Student: The target is the outer-membrane lipoprotein LolB from Comamonas: MALQILNPDGSPQDSWSASFQLQGTPSAGQLDIFSPLGSQLALLHWSPDGAWLRQGSEETASDSLPALIERSLGTAVPIEAFFAWLQGHPLQAQGWHADLGQYTQGRISARRTDPLPQAQLKIILQPAP

The starting nanobody, numbered sequentially along its chain, is: EVQLVESGGGLVQPGGSLRLSCAASGFTDDDYVTAWFRQAPGKEREGVSGIGNDNGVTYYADSVKGRFTISSDNAKNTVYLQMNSLRPEDTAVYYCARVYLGVSTSGEPNLSYYWGKGTLVTVSS

Backbone model:
Amino acid sequence: MALQILNPDGSPQDSWSASFQLQGTPSAGQLDIFSPLGSQLALLHWSPDGAWLRQGSEETASDSLPALIERSLGTAVPIEAFFAWLQGHPLQAQGWHADLGQYTQGRISARRTDPLPQAQLKIILQPAP
Amino acid sequence: EVQLVESGGGLVQPGGSLRLSCAASGFTDDDYVTAWFRQAPGKEREGVSGIGNDNGVTYYADSVKGRFTISSDNAKNTVYLQMNSLRPEDTAVYYCARVYLGVSTSGEPNLSYYWGKGTLVTVSS
Repeated sequence: MALQILNPDGSPQDSWSASFQLQGTPSAGQLDIFSPLGSQLALLHWSPDGAWLRQGSEETASDSLPALIERSLGTAVPIEAFFAWLQGHPLQAQGWHADLGQYTQGRISARRTDPLPQAQLKIILQPAP
Repeated sequence: EVQLVESGGGLVQPGGSLRLSCAASGFTDDDYVTAWFRQAPGKEREGVSGIGNDNGVTYYADSVKGRFTISSDNAKNTVYLQMNSLRPEDTAVYYCARVYLGVSTSGEPNLSYYWGKGTLVTVSS
């Protein structure tokens, strides 16, 4: 996955890439984030009882899963939209729009044009056999 | 055929410098990170530094920040690792790798690697 936050002129303001493991459902699941160097950057876990984020030796509990996602990814991505896009469904949420034109090739493009700053997200998904 | 070829390893005294090169050929993909990993005797292979192909974003392990610098020359399909202020604990075989990043829903990371053969760096004590 590659994420970009954009300046008003469309140039990259902030960029990074990571590998993800996503398990479960929007109501109860786990997101594990790895650097390109293979180290675990963050582990996010949620259930109806709450949400938790572990980064290194620090652990943060919250009632707000969106807040923890923003803390771990650097921008708010709606978890329901993320699950839907991975299944090939073009759910729009919170200013995010997905382009699934290359979904059968394992590629998902999404962007948030409002609120500012704009963000772009590119996902590489291994196609099923 | 695809290849990653490392060069620039050798013997150096503590406080010295080396520059490693990783030349790529035969690849046609466009979404990857070129990275250096190292493995010391009796230890697990660990990530050292990486650079994104499209965005030029750099990554460093904490143990090498401020001492090592990664760069790329896209015209030569080559990535360099400048290693300064070398210490005996930097002694290892250094591997160039092409890292492909994805999203997994199966419980295994969608991280795959293409590895070079490695180049030995020895920092004499």

How does it sit?

Tutor: Its CDR3 runs along target strands, making backbone hydrogen bonds with F20, L22 and I124, while binder V103 nestles against target F20, L86 and I123. Binder V33, F37 and Y59 cover the target's P36–L37 loop. All structures and binding outcomes here are computational estimates, and none has been measured.

Student: What does D30S do? This CDR1 aspartate forms a salt bridge with target R107.

Tutor: It is predicted to be tolerated. Serine makes no lasting contact, so the bridge seems dispensable, perhaps because binder D31 also pairs with that arginine. The baseline is unchanged.

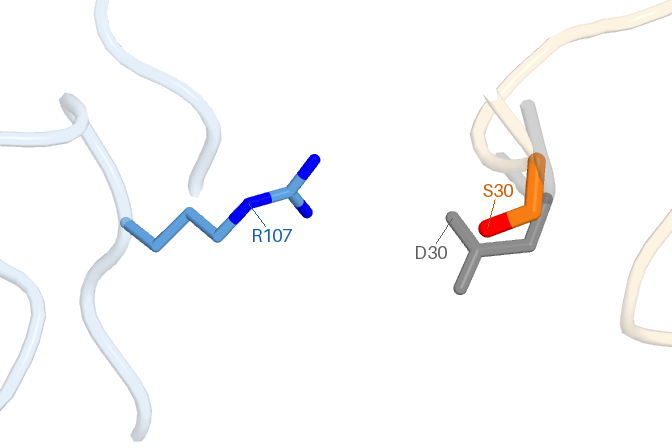
D30S near target R107, with the old side chain gray, the new one orange and target residues blue. Here and below, any dashes link polar atoms that lie close in one sampled model; a bond that most other predictions lack is treated as absent in the text.

Student: And Y59L with G107Y? In CDR2, Y59 hydrogen-bonds to the target's S17 backbone and leans on P36 and L37; in CDR3, G107's backbone bonds to target Q21.

Tutor: The pair is expected to reduce affinity and is dropped. Leucine keeps the loop contacts, but both hydrogen bonds disappear. Either replacement could be responsible.

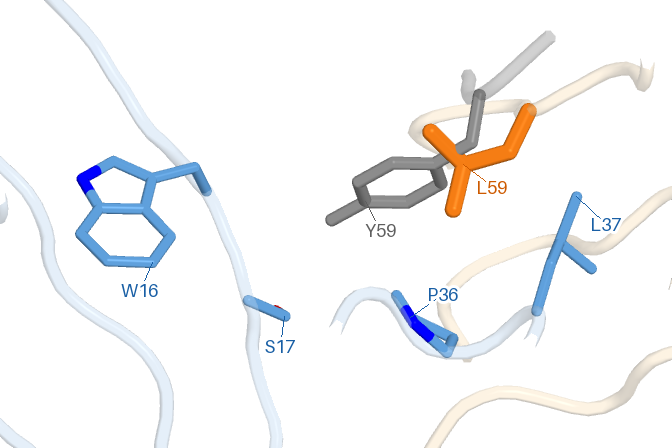
Y59L with target W16, S17, P36 and L37.

Student: What about S104P and S106P in CDR3? S104 pairs with the backbone of target F20 and L22, while S106 has no regular partner.

Tutor: They are predicted to impair binding and are discarded. Neither proline engages the target. Proline lacks an amide hydrogen, which plausibly disrupts the pairing at 104, though S106P may contribute.

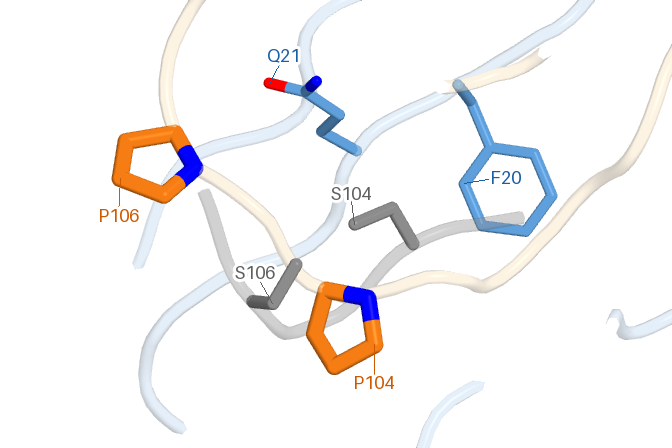
S104P and S106P with target F20 and Q21.

Student: In CDR2, N55 rests against target S15. How does N55D fare?

Tutor: It is expected to enhance affinity and enters the baseline. Aspartate only grazes target S15 and S17, while binder V103 and N110 gain contacts with target Q126. The local contacts leave the benefit unexplained.

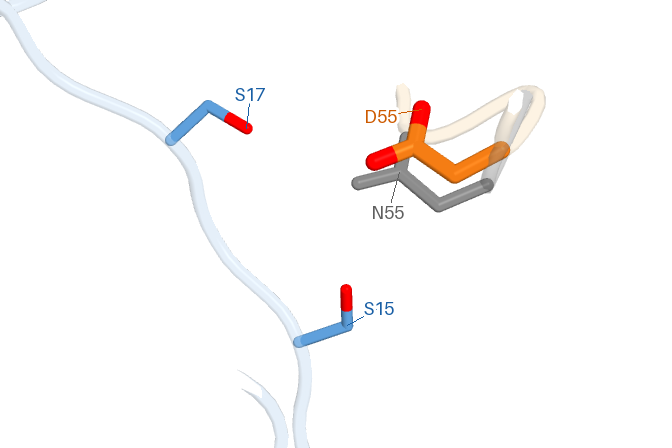
N55D with target S15 and S17.

Student: Suppose CDR3 takes L101P and G102H. L101 touches target S17, A18 and P36, and G102's backbone bonds to S19 and F20.

Tutor: This variant is predicted to improve binding, and both replacements are kept. P101 gives up P36 but bonds to the target's M1 backbone; H102 retains glycine's bonds and reaches target I124. A stiffer loop and added packing may both help.

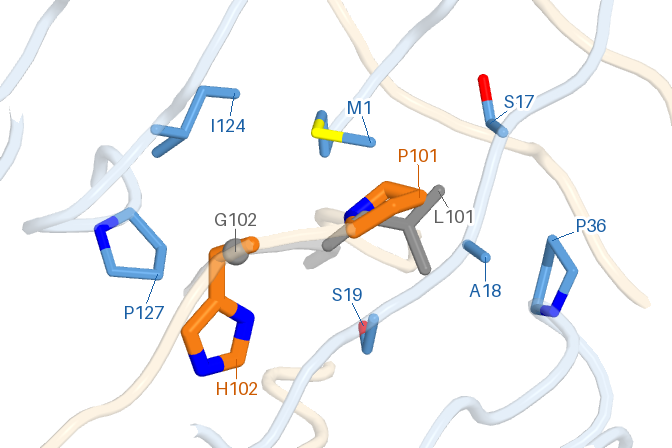
L101P and G102H with target M1, S17, A18, S19, P36, I124 and P127.

Student: What of Y59F alone, given tyrosine's bond to target S17 and its contacts with P36 and L37?

Tutor: It is predicted to be severely damaging, so tyrosine stays. Phenylalanine still covers the loop but cannot bond to S17, and binder D55 loses a bond to target S15. The missing hydroxyl appears to anchor this region.

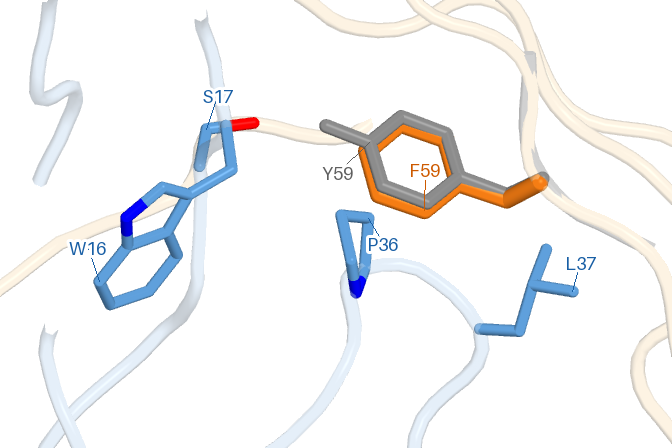
Y59F with target W16, S17, P36 and L37.

Student: And Y114F, at a CDR3 position without persistent target contact?

Tutor: Predicted binding is essentially unchanged, and the baseline stands. Phenylalanine finds no partner either, suggesting that this hydroxyl does little at the interface.

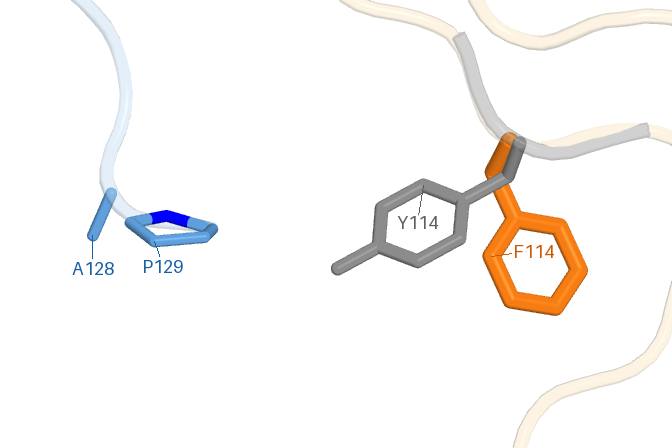
Y114F with target A128 and P129.

Student: How about V103W? Valine sits against target F20, L86 and I123 and pairs with the I124 backbone.

Tutor: Affinity is expected to fall sharply, and valine remains. Tryptophan keeps those contacts and adds target M1, L22, L31 and F82, while binder D31 loses a salt bridge to target K122. The ring may be too bulky for this hydrophobic pocket; touching more need not mean fitting better.

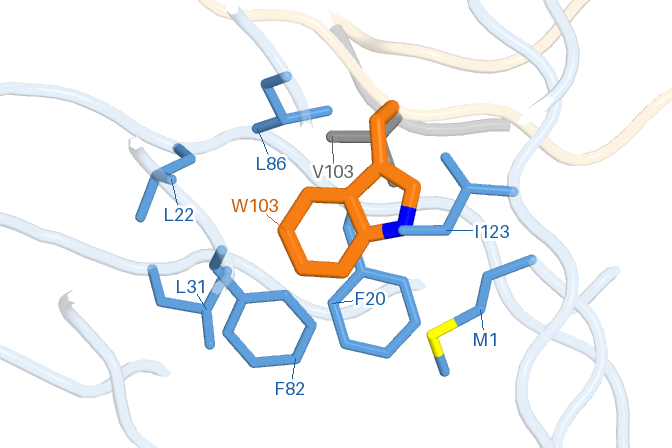
V103W with target M1, F20, L22, L31, F82, L86 and I123.

Student: What happens with D31E and S104V? D31 bridges to target K122, and S104 pairs with the F20 and L22 backbone.

Tutor: Together they are predicted to impair binding and are set aside. The salt bridge and backbone bonds survive, so the contacts reveal neither the cause nor which replacement matters.

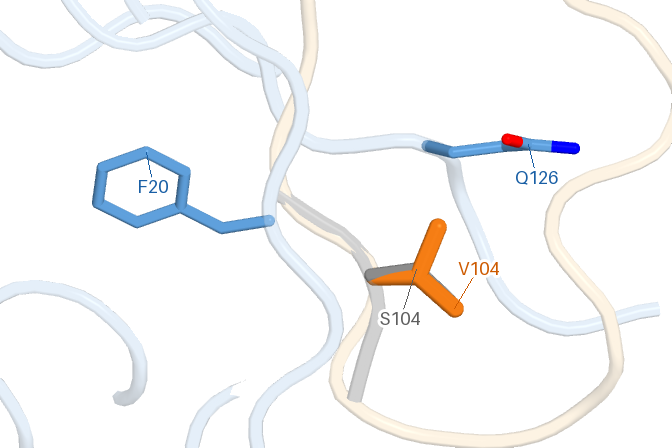
S104V with target F20 and Q126.

Student: Take P101V with E108S in CDR3. P101 bonds to target M1 and touches S17 and A18; E108's backbone bonds to target Q21.

Tutor: The prediction is that they are damaging, so neither is kept. V101 meets target A18, S19 and P36 but loses the M1 bond, and S108 only brushes Q21. Either lost bond, or a looser loop, could explain it.

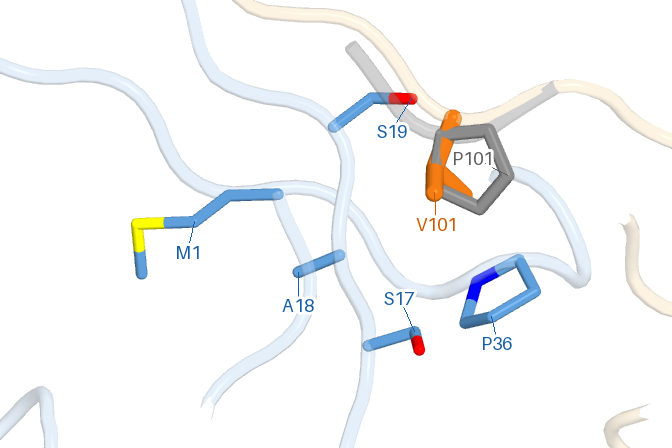
P101V with target M1, S17, A18, S19 and P36.

Student: And D29W with V99S? D29 in CDR1 has no consistent contact, while V99 in CDR3 lies against target P36.

Tutor: This variant is expected to reduce affinity and is dropped. Neither new residue holds on to the target. Losing the nonpolar contact with P36 may be the cost, though tryptophan's effect cannot be separated.

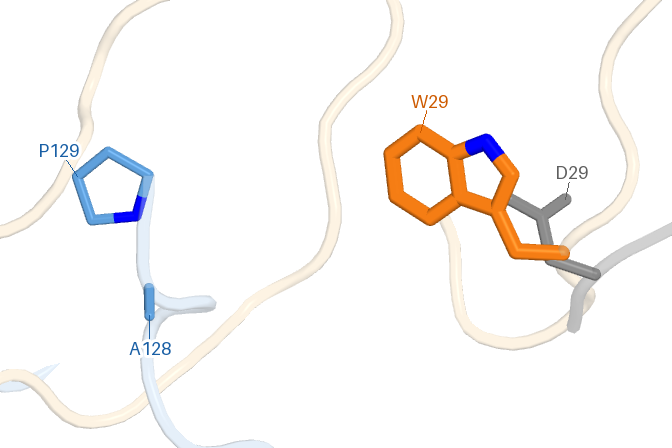
D29W with target A128 and P129.

Student: What would Y59R do where tyrosine engages target S17, P36 and L37?

Tutor: It is predicted to impair binding greatly and is rejected. No reliable bound arrangement emerges, so its contacts are unknown. A flexible, charged chain probably cannot reproduce the ring and its precisely placed hydroxyl.

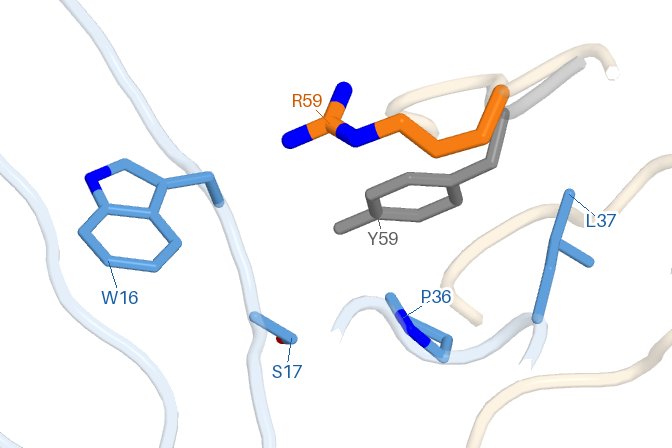
Y59R laid onto the baseline's pose, with target W16, S17, P36 and L37.

Student: Consider V99Y with V103L. V99 touches target P36, and V103 meets F20, L86 and I123.

Tutor: A large drop in affinity is expected, so both valines stay. Y99 keeps P36 and bonds to target S19; L103 trades I123 for F82 and L125. This fits a pocket preferring a small residue at 103, but Y99 could also be responsible.

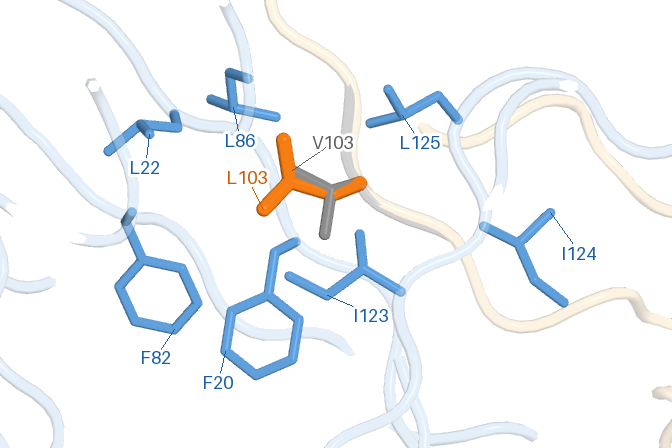
V103L with target F20, L22, F82, L86, I123, I124 and L125.

Student: How do H102T and G107L fare? H102 bonds to target S19 and F20 and touches I124; G107 now just skims target Q21 and Q23.

Tutor: They are predicted to be tolerated, without displacing the baseline. Threonine preserves histidine's contacts, and L107's backbone bonds to Q21. Histidine itself therefore seems inessential, at least in this combination.

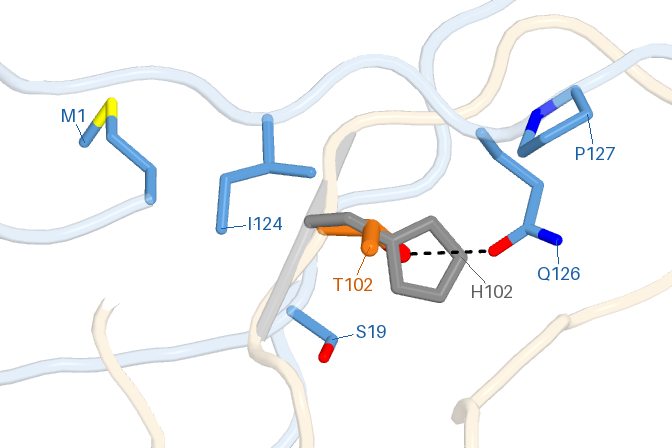
H102T with target M1, S19, I124, Q126 and P127.

Student: And G50W with H102Q? G50 in CDR2 lightly touches target L37, while H102 engages S19, F20 and I124.

Tutor: The combination is predicted to be highly damaging and is discarded. Q102 keeps those contacts and adds target P127. W50 presses against target S17, P36 and L37, while binder Y59 loses S17 and P36. Tryptophan may be crowding out the tyrosine, although it is not tested alone.

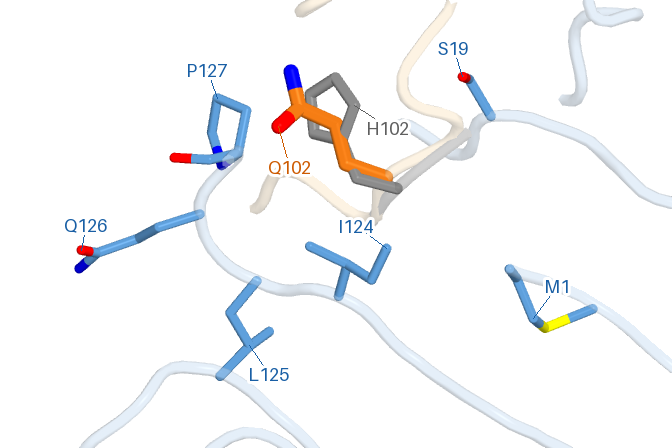
H102Q with target M1, S19, I124, L125, Q126 and P127.

Student: What about Y100R, where the CDR3 tyrosine makes only glancing contact with target S19?

Tutor: It is predicted to be advantageous and joins the baseline. Arginine lies against target I124, so its long aliphatic stem may supply useful packing. That explanation is tentative, since it also approaches the like-charged target R107, and binder D31 loses its bridge to target K122.

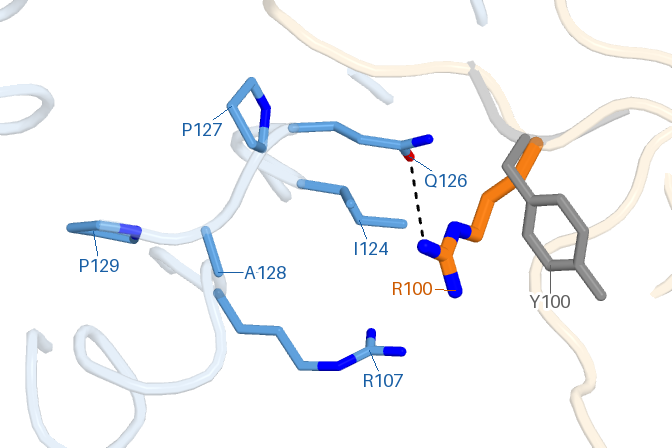
Y100R with target R107, I124, Q126, P127, A128 and P129.

Student: Which design is best overall?

Tutor: The one carrying N55D, Y100R, L101P and G102H, which has a confidently modelled interface and is expected to bind far better than the start: EVQLVESGGGLVQPGGSLRLSCAASGFTDDDYVTAWFRQAPGKEREGVSGIGNDDGVTYYADSVKGRFTISSDNAKNTVYLQMNSLRPEDTAVYYCARVRPHVSTSGEPNLSYYWGKGTLVTVSS

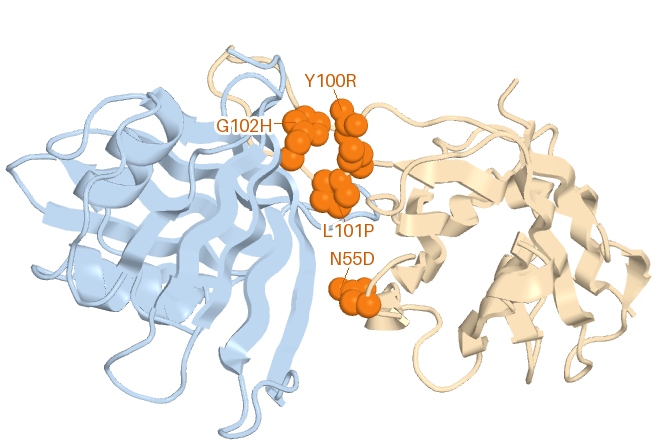
The final complex, with the target pale blue, the binder pale orange and side chains that differ from the start as orange spheres.

Student: So what does this target want from a binder?

Tutor: The predictions favor a CDR3 whose residues 102 to 104 pair with the backbone of target F20, L22 and I124, with a compact valine at 103 against F20, L86 and I123. They favor tyrosine at binder 59, its hydroxyl reaching target S17 and its ring covering P36 and L37. Aspartate at 55 beside target S15, arginine at 100 against I124, and proline at 101 combined with histidine at 102 add predicted affinity. Binder positions 30 and 114 appear more forgiving.

Avoid removing the Y59 hydroxyl or putting tryptophan at 103. On weaker evidence from paired replacements, also avoid proline at 104, bulk at 50 and replacing V99.